# Fitting a minibinder to the helical face of a STAS/SEC14 domain protein

The surface covered by this binder is a helical patch on a STAS/SEC14 domain-containing protein from Maritimibacter. Much of it is nonpolar, built from phenylalanine, proline, valine, leucine and methionine, with several arginines alongside. A 75-residue minibinder lays two helices across it.

Target sequence: MSYSIRIHPDRRIAVFHFSGVLNPQVGKQAFLDYIRMPDFDPHFAMLTDARQLNGVEASFPEIVSGVMKVMRNLRQFDQPVRSVILVNSEKPFVVARLLDQVLERASKIRIHIAREEHEALALVGCSDTDFARLANAA

Starting binder sequence: DDDDEEIELIILFVEFILLAIDIALLIFILNNNDEFNSGEEKRKKRKEAIKETIKDIIKLIKIFIEFYKEWKEED

Folding the sequences together gives this model.
Amino acid sequence: MSYSIRIHPDRRIAVFHFSGVLNPQVGKQAFLDYIRMPDFDPHFAMLTDARQLNGVEASFPEIVSGVMKVMRNLRQFDQPVRSVILVNSEKPFVVARLLDQVLERASKIRIHIAREEHEALALVGCSDTDFARLANAA
Amino acid sequence: DDDDEEIELIILFVEFILLAIDIALLIFILNNNDEFNSGEEKRKKRKEAIKETIKDIIKLIKIFIEFYKEWKEED
């Protein structure tokens, strides 16, 4: 289980990569790590590559619990912000839909789910690049 | 205002309970449209979905109670 986070201030986005088996504790930890980063800006769009996940272990109550545990941190997002999640399989898609429903009610984070790389990049204004370049940018 | 925040938390909790019910209804609809399963298997799946929904609601109640207690202690 691993994740990485890279902020691109020039593009006003934050890019997440997840691999292995995702659960709500890993998701919560990634979020907390993100908001602690020096370049963190709550107005930056978020872009997540979830295509490398081997599994997702999250029930609806577990997602609710994870979101509620970070409710105070979610208040830092004081204006609507787009969070795009790129998936290539059914289970991560279903979990992302559940997370979307929970976050819509508990925060100003607005999740959009994409099934193709070009779609995800377009939603955050990055059609001129790809995830591989965003992960390796210097 | 503290009173407004408590009302918002209660509304949020009710919305999560309603969402759990909506998810169960979606599962019922998808199960009813499944052409691979017999009527007996569809009934078994509906009974299991009801049990899981009840379990989820109980978990949500516990989550809210713990969160509300922590919320009150911080204020």
């Amino acid at each position: 289980m691993s994740y990485s986070i890279r902020i691109h201030p020039d593009r006003r986005i934050a890019v997440f990569h997840f691999s292995g088996v995702l659960n709500p504790q890993v998701g919560k930890q990634a979020f907390l790590d993100y908001i602690r980063m020096p370049d963190f800006d709550p107005h930056f769009a978020m872009l997540t590559d979830a295509r490398q996940l081997n599994g997702v272990e999250a029930s609806f109550p577990e997602i609710v619990s994870g979101v509620m545990k970070v409710m105070r941190n979610l208040r830092q997002f004081d204006q609507p912000v787009r969070s795009v999640i790129l998936v290539n399989s059914e289970k991560p898609f279903v979990v992302a839909r559940l997370l979307d429903q929970v976050l819509e009610r508990a925060s100003k984070i607005r999740i959009h789910i994409a099934r193709e790389e070009h779609e995800a990049l377009a939603l955050v204004g990055c059609s001129d690049t790809d995830f591989a370049r965003l992960a390796n940018a210097a | 205002d503290d009173d407004d925040e408590e009302i918002e938390l209660i509304i949020l909790f009710v919305e999560f309970i309603l969402l759990a019910i909506d998810i169960a209804l979606l599962i019922f609809i998808l199960n009813n449209n499944d052409e691979f399963n017999s009527g007996e298997e569809k009934r078994k799946k509906r009974k299991e979905a009801i049990k899981e929904t009840i379990k989820d609601i109980i978990k949500l109640i516990k989550i809210f109670i713990e969160f509300y207690k922590e919320w009150k202690e911080e204020d």

All structures and outcomes here are computed, so each verdict reflects a predicted interface and not a laboratory measurement.

On the binder's first helix, L12, F16, L19, A20 and I23 cover a strip running from target M71 and R105 to target F60 and L98. On its second, L60, I63 and F67 follow the target from P61 to M71, and binder E74 pairs with target R72. Below, residues belong to the binder unless marked as the target's. Each variant is compared with the parent, meaning the best design so far.

## Both helices across the nonpolar patch

The first variant is E15D/F16Y/K59Q. In the parent, E15 lies against target R105, F16 sits among target V64, V102 and R105, and K59 rests on target P61. The variant is predicted to bind more tightly and becomes the parent. Y16 keeps the ring's contacts and adds a hydrogen bond to the backbone of target V102, while D15 only grazes target R105 and Q59 stays on target P61. The new bond is the likeliest source of the gain, though the three substitutions are not tested separately.

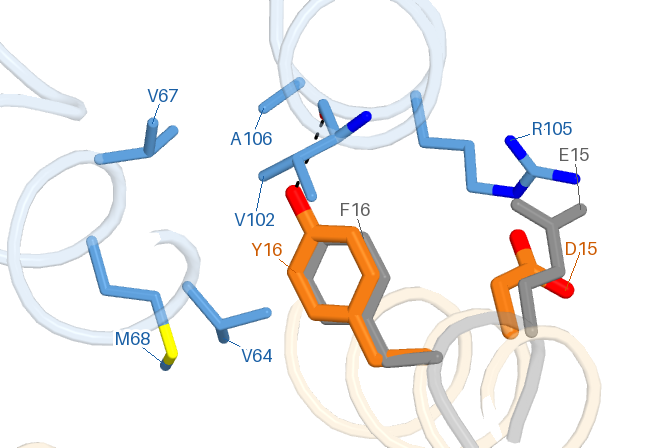
F16Y and E15D, with old side chains in gray, new ones in orange, and target residues including V64, V102 and R105 in blue. Only one of the repeated predictions is pictured each time, with dashes for its possible hydrogen bonds; some don't hold up in repeat predictions, and the text doesn't count them.

N31Y/F67Y changes one residue with no lasting target contact and another, F67, that lies on target M68 and M71. The pair is predicted to be harmless but brings no gain, so the parent stays. Y31 remains free of the target, and Y67 meets the same methionines, whose flexible side chains seem to accept either ring.

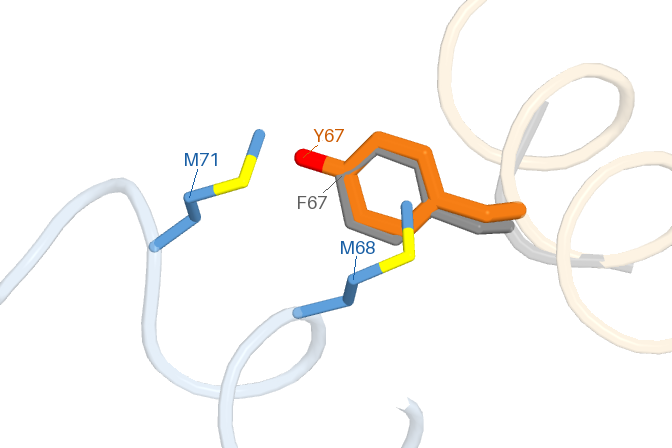
F67Y beside target M68 and M71.

E5V/I23V replaces a glutamate that forms a salt bridge with target R75 and an isoleucine that touches target F60. This is expected to reduce affinity and is not kept. The salt bridge disappears, and V23, one carbon shorter, merely brushes target L98. Either the missing charge or the shorter reach could be responsible.

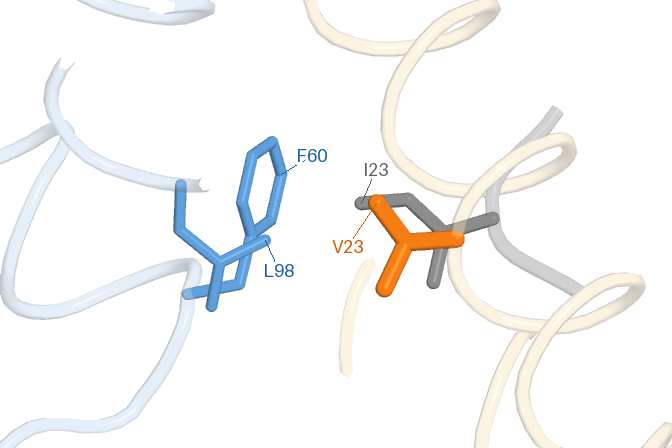
I23V near target F60 and L98.

Y16F/I23R/L60M alters the tyrosine bonded to target V102, the isoleucine on target F60, and a leucine nestled among target F60, P61 and V64. Binding is predicted to be weaker, and the parent stands. F16 reaches target M68 but lacks the hydrogen bond, R23 lies on target L98 instead, and M60 loses target V64. New contacts from E5 to target R72 and from L9 to target M71 apparently cannot offset these losses.

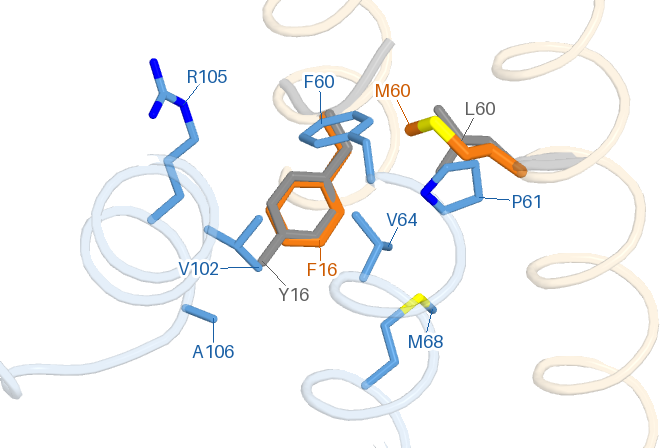
Y16F and L60M among target F60, P61, V64, M68, V102 and R105.

## The second helix and its neighbors

In G39E/E66D/F67Y, only F67 starts with steady partners, target M68 and M71. The combination is predicted to be helpful, and all three substitutions carry forward. Y67 keeps those partners, while E39 and D66 gain none, so the contacts do not explain the result. Glutamate favors a helix more than glycine does, which might contribute.

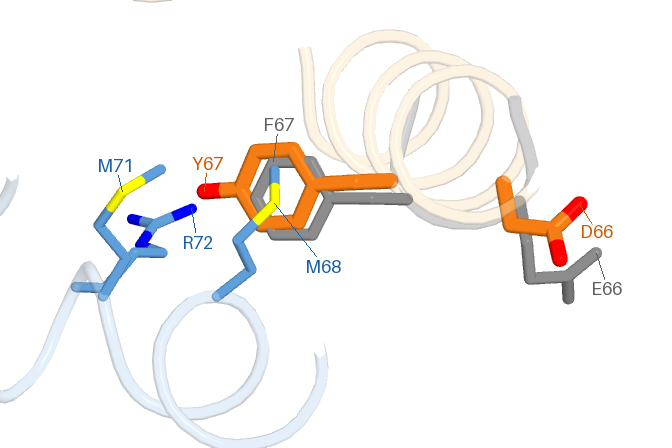
F67Y and E66D with target M68, M71 and R72.

A20Q/L60Q/Y67M involves A20 on target F60, L60 on target F60, P61 and V64, and Y67 on the two target methionines. The variant is predicted to bind far worse and is discarded. Q20 still touches target F60, but Q60 loses target V64, and M67 trades target M71 for target K69. L12 and Y16 pick up target M68, and E5 pairs with target R72. One plausible cost is placing polar amides against nonpolar side chains, which cannot replace the hydrogen bonds those amides make with water.

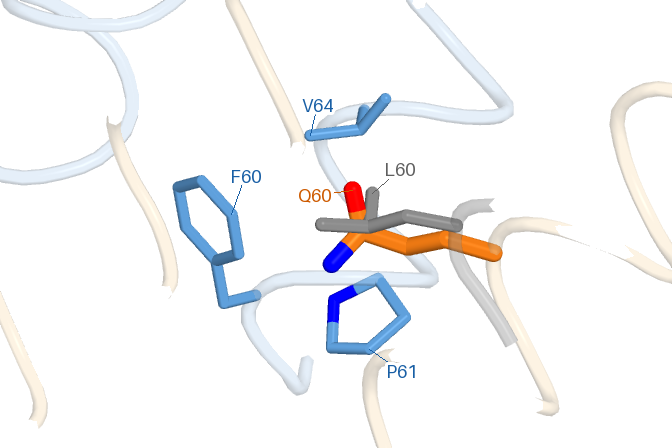
L60Q beside target F60, P61 and V64.

L12A/Y16F/L60I changes the leucine on target M71 and R105, the tyrosine bonded to target V102, and the leucine on target F60, P61 and V64. Together they are predicted to be harmful, so none is kept. A12 retains only target M71, F16 gains target M68 but loses the hydrogen bond, and I60 holds only target F60. Y67 also slips off target M71, although E5 and E8 form salt bridges with target R72 and R75, respectively. Isoleucine branches closer to the backbone than leucine, so its poorer fit suggests that shape matters at position 60 as well as oiliness.

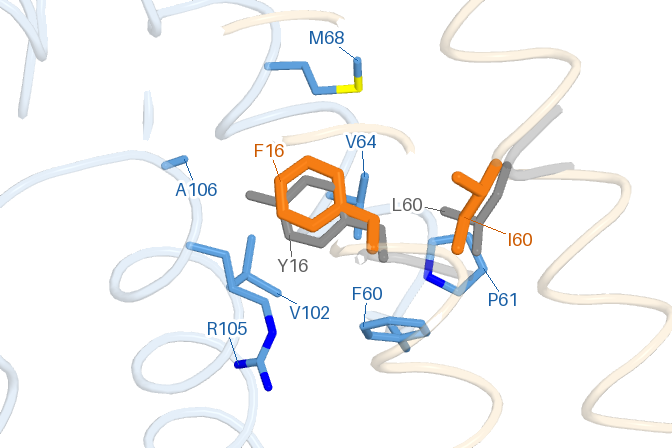
Y16F and L60I with target F60, P61, V64, M68, V102 and R105.

K44E/A49I/I65T changes three second-helix residues, none in steady contact with the target. It is expected to enhance affinity and becomes the parent. The new side chains also stay off the target, while E5, on the other helix, gains a salt bridge with target R75. The effect may be indirect, perhaps through how the helices settle together.

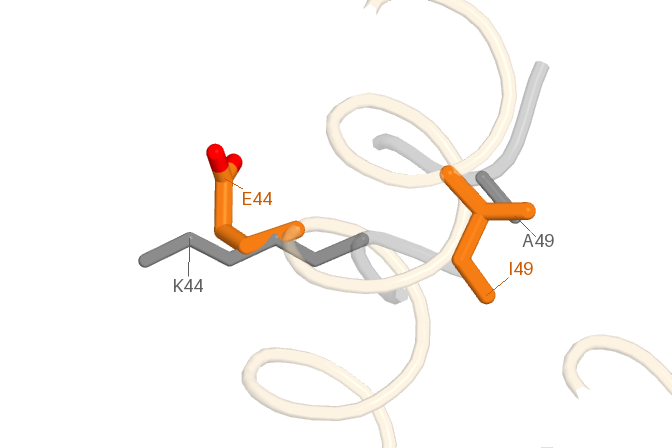
K44E and A49I, with no target residue close enough to show.

## Around target F60, R105 and the methionines

Before D15G/L19Y/F64I, D15 lightly touches target R105, L19 lies across target F60, Q101 and R105, and F64 grazes target M68. The variant is predicted to bind much more weakly and is dropped. Y19 exchanges target R105 for target L98, G15 stays marginal, I64 has no steady partner, and L12 loses target M71. The larger ring may displace the first helix, and glycine may make that helix less stable.

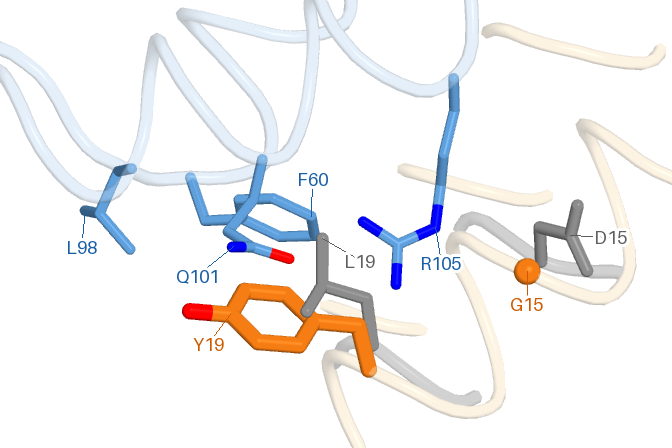
L19Y and D15G near target F60, L98, Q101 and R105.

D3E/D4E/Y67F lengthens two acidic residues outside the interface and removes the hydroxyl from the ring on target M68 and M71. Predicted binding is essentially unchanged, and the parent is retained. F67 covers both methionines, again suggesting that the hydroxyl adds little here.

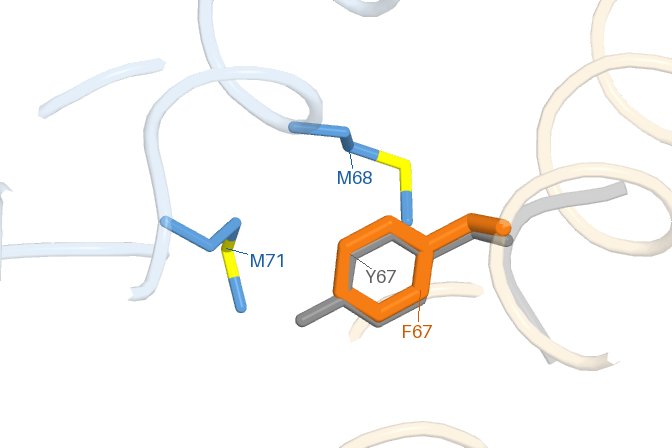
Y67F against target M68 and M71.

L60K/E74R replaces the leucine on target F60, P61 and V64 and the glutamate paired with target R72. A large loss of affinity is expected, and the variant is rejected. It has no reliable modelled placement on the target, so its contacts cannot be read. Chemistry suggests two problems: lysine brings a charge into a nonpolar site, and R74 would face another positive charge in target R72.

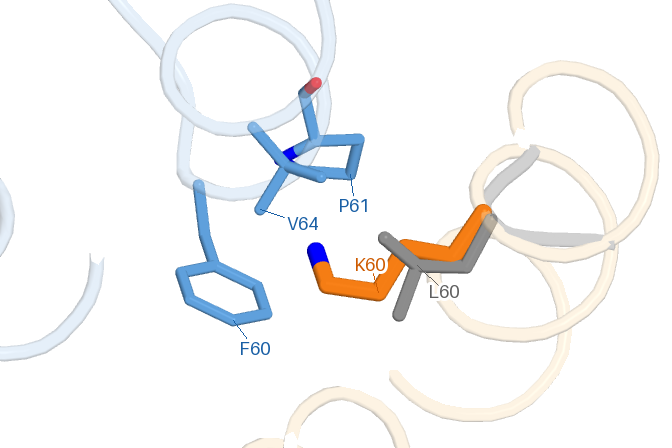
L60K laid onto the parent's pose, beside target F60, P61 and V64.

E5D/Y16A/I23T shortens three side chains: E5, paired with target R75; Y16, among target V64, V102 and R105; and I23, on target F60 and L98. This set is predicted to be very harmful and is not adopted. The binder's position becomes uncertain. Losing both the ring and the hydrogen bond of Y16 is a likely cause, though the other two substitutions may share the blame.

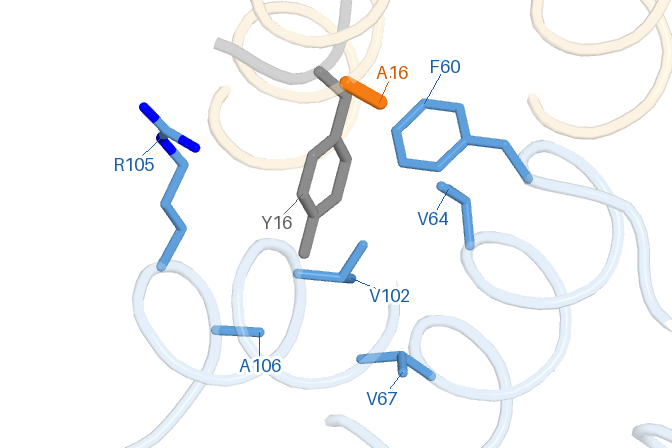
Y16A with target residues including V64, V102 and R105.

## The rim of the interface and beyond

D3E/D75Q changes residues near opposite ends of the chain, neither with a steady target partner. The variant is predicted to bind better and takes over as the parent. Neither new residue engages the target, leaving the gain unexplained by contacts. D3E also appears in an earlier neutral combination, but that does not establish D75Q as the cause.

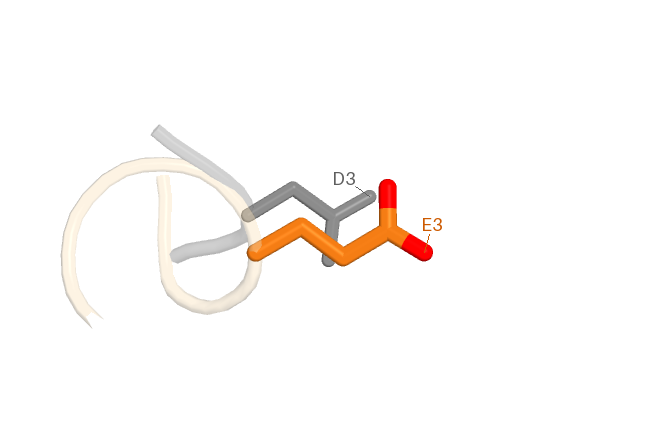
D3E, with no target residue near enough to draw.

F13G/N31Y/K45L likewise changes three residues without lasting target contacts. It is expected to reduce affinity, so the parent remains. The replacements make no steady contacts either. Glycine at position 13 may loosen the helix between L12 and Y16, but this is an inference from its general behavior.

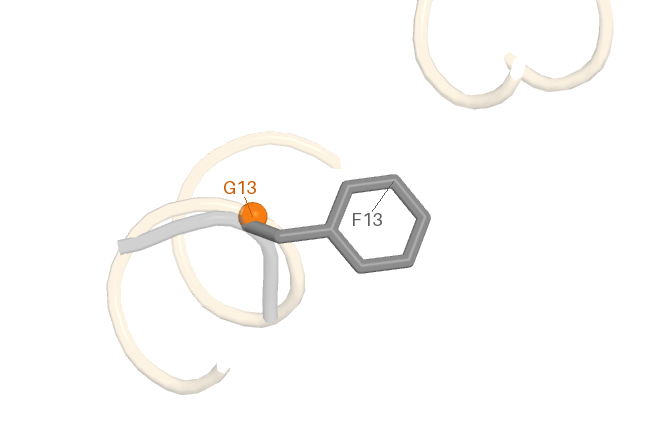
F13G, with no target residue within drawing distance.

In N33K/Q59E/Y67F, the original N33 is off the interface, Q59 rests on target P61, and Y67 covers target M68 and M71. The variant is predicted to bind about as well as the parent and does not replace it. K33 stays off the target, and the other two keep their partners. Lysine, glutamine and glutamate at position 59 all reach target P61, perhaps through the carbon stem they share.

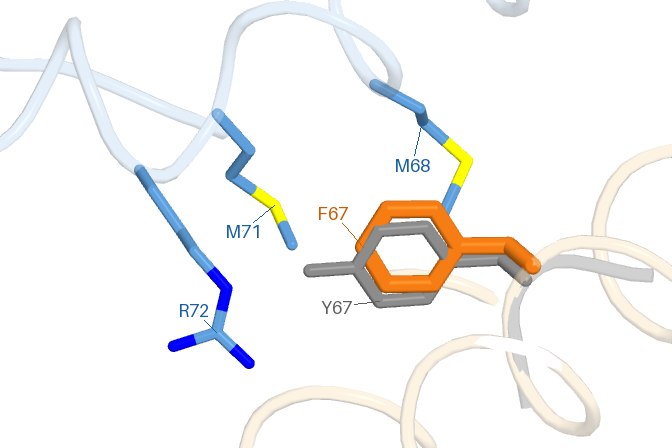
Y67F near target M68, M71 and R72.

## Facing target F60 and P61

L60G/I63L alters neighboring turns of the second helix, where L60 touches target F60, P61 and V64 and I63 touches target P61 and S65. Far weaker binding is predicted, and the pair is set aside. No dependable bound arrangement emerges. Glycine would both empty the leucine's site and weaken the helix, a reasonable explanation, although I63L is never tested alone.

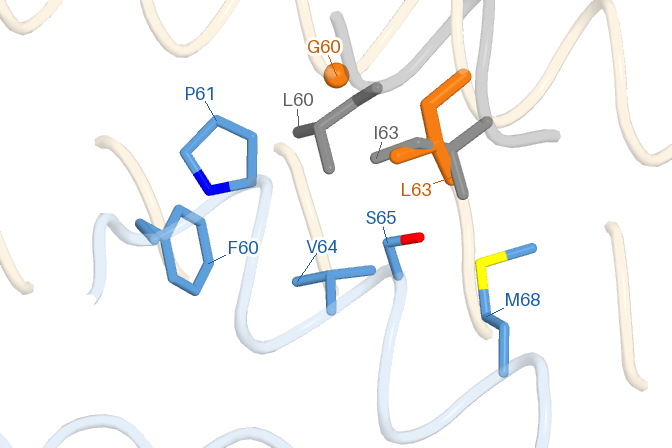
I63L and L60G with target F60, P61, V64, S65 and M68.

L12E/A20K/D56Y replaces L12 on target M71 and R105, A20 on target F60, and D56 on target P61. The substitutions are expected to reduce affinity sharply and are not carried forward. Again, the binder cannot be placed with confidence. E12 might seem a good partner for target R105, but it also brings a charge toward target M71, as K20 does toward target F60. Stripping water from those charges may cost more than any pairing returns.

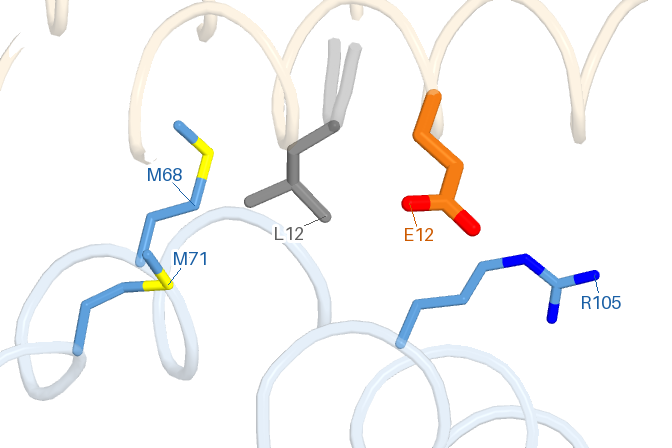
L12E near target M68, M71 and R105.

A20F/Q59M/E74W changes the alanine on target F60, the glutamine on target P61, and the glutamate paired with target R72. The set is predicted to be harmless, with no advantage, so the parent stays. F20 and M59 keep the same partners, W74 lies against target R72, and F13 gains target M68. Position 20 seems to have room for a nonpolar ring, and the added packing may make up for the lost salt bridge.

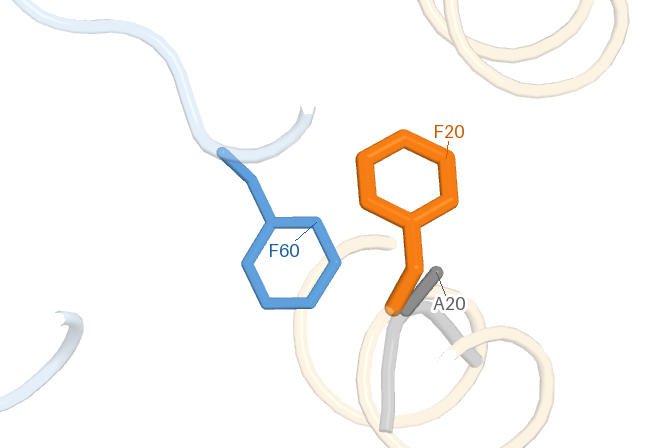
A20F beside target F60.

## The interface as a whole

The best design is the parent established by D3E/D75Q, which is predicted to bind far better than the starting binder, with a confidently modelled interface. It carries D3E/E15D/F16Y/G39E/K44E/A49I/K59Q/I65T/E66D/F67Y/D75Q.

Final binder sequence: DDEDEEIELIILFVDYILLAIDIALLIFILNNNDEFNSEEEKREKRKEIIKETIKDIIQLIKIFTDYYKEWKEEQ

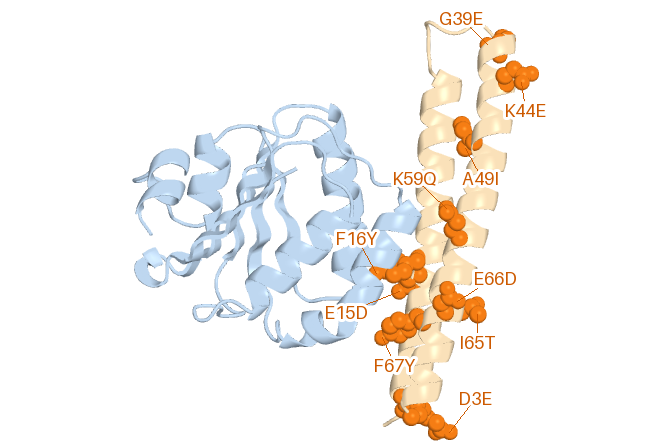
The final complex, with the target in pale blue, the binder in pale orange, and side chains that differ from the start as orange spheres.

Because every variant combines substitutions, the preferences of single positions remain inferences. On the first helix, the predictions favor tyrosine at position 16, where the ring meets target V64, V102 and R105 and a hydrogen bond reaches the target backbone. Around it they favor leucines at 12 and 19, isoleucine at 23, and a nonpolar residue at 20, either alanine or phenylalanine.

On the second helix, they favor leucine at 60 against target F60, P61 and V64, since every variant that replaces it is predicted to bind worse. I63, F64 and either phenylalanine or tyrosine at 67 extend the nonpolar face toward the target methionines. At the rim, E5 and E74 pair with target R75 and R72, although tryptophan appears acceptable at 74 and position 59 is permissive. Residues outside the interface also shift the predictions, for reasons the contacts do not reveal.

The predictions argue against charged or polar replacements facing target F60, trimmed side chains at 12, 16 and 23, a positive charge opposite target R72, and new glycines within the helices. They favor two well-formed helices presenting a closely fitted nonpolar face, with a hydrogen-bonding tyrosine within it and acidic residues at its edge.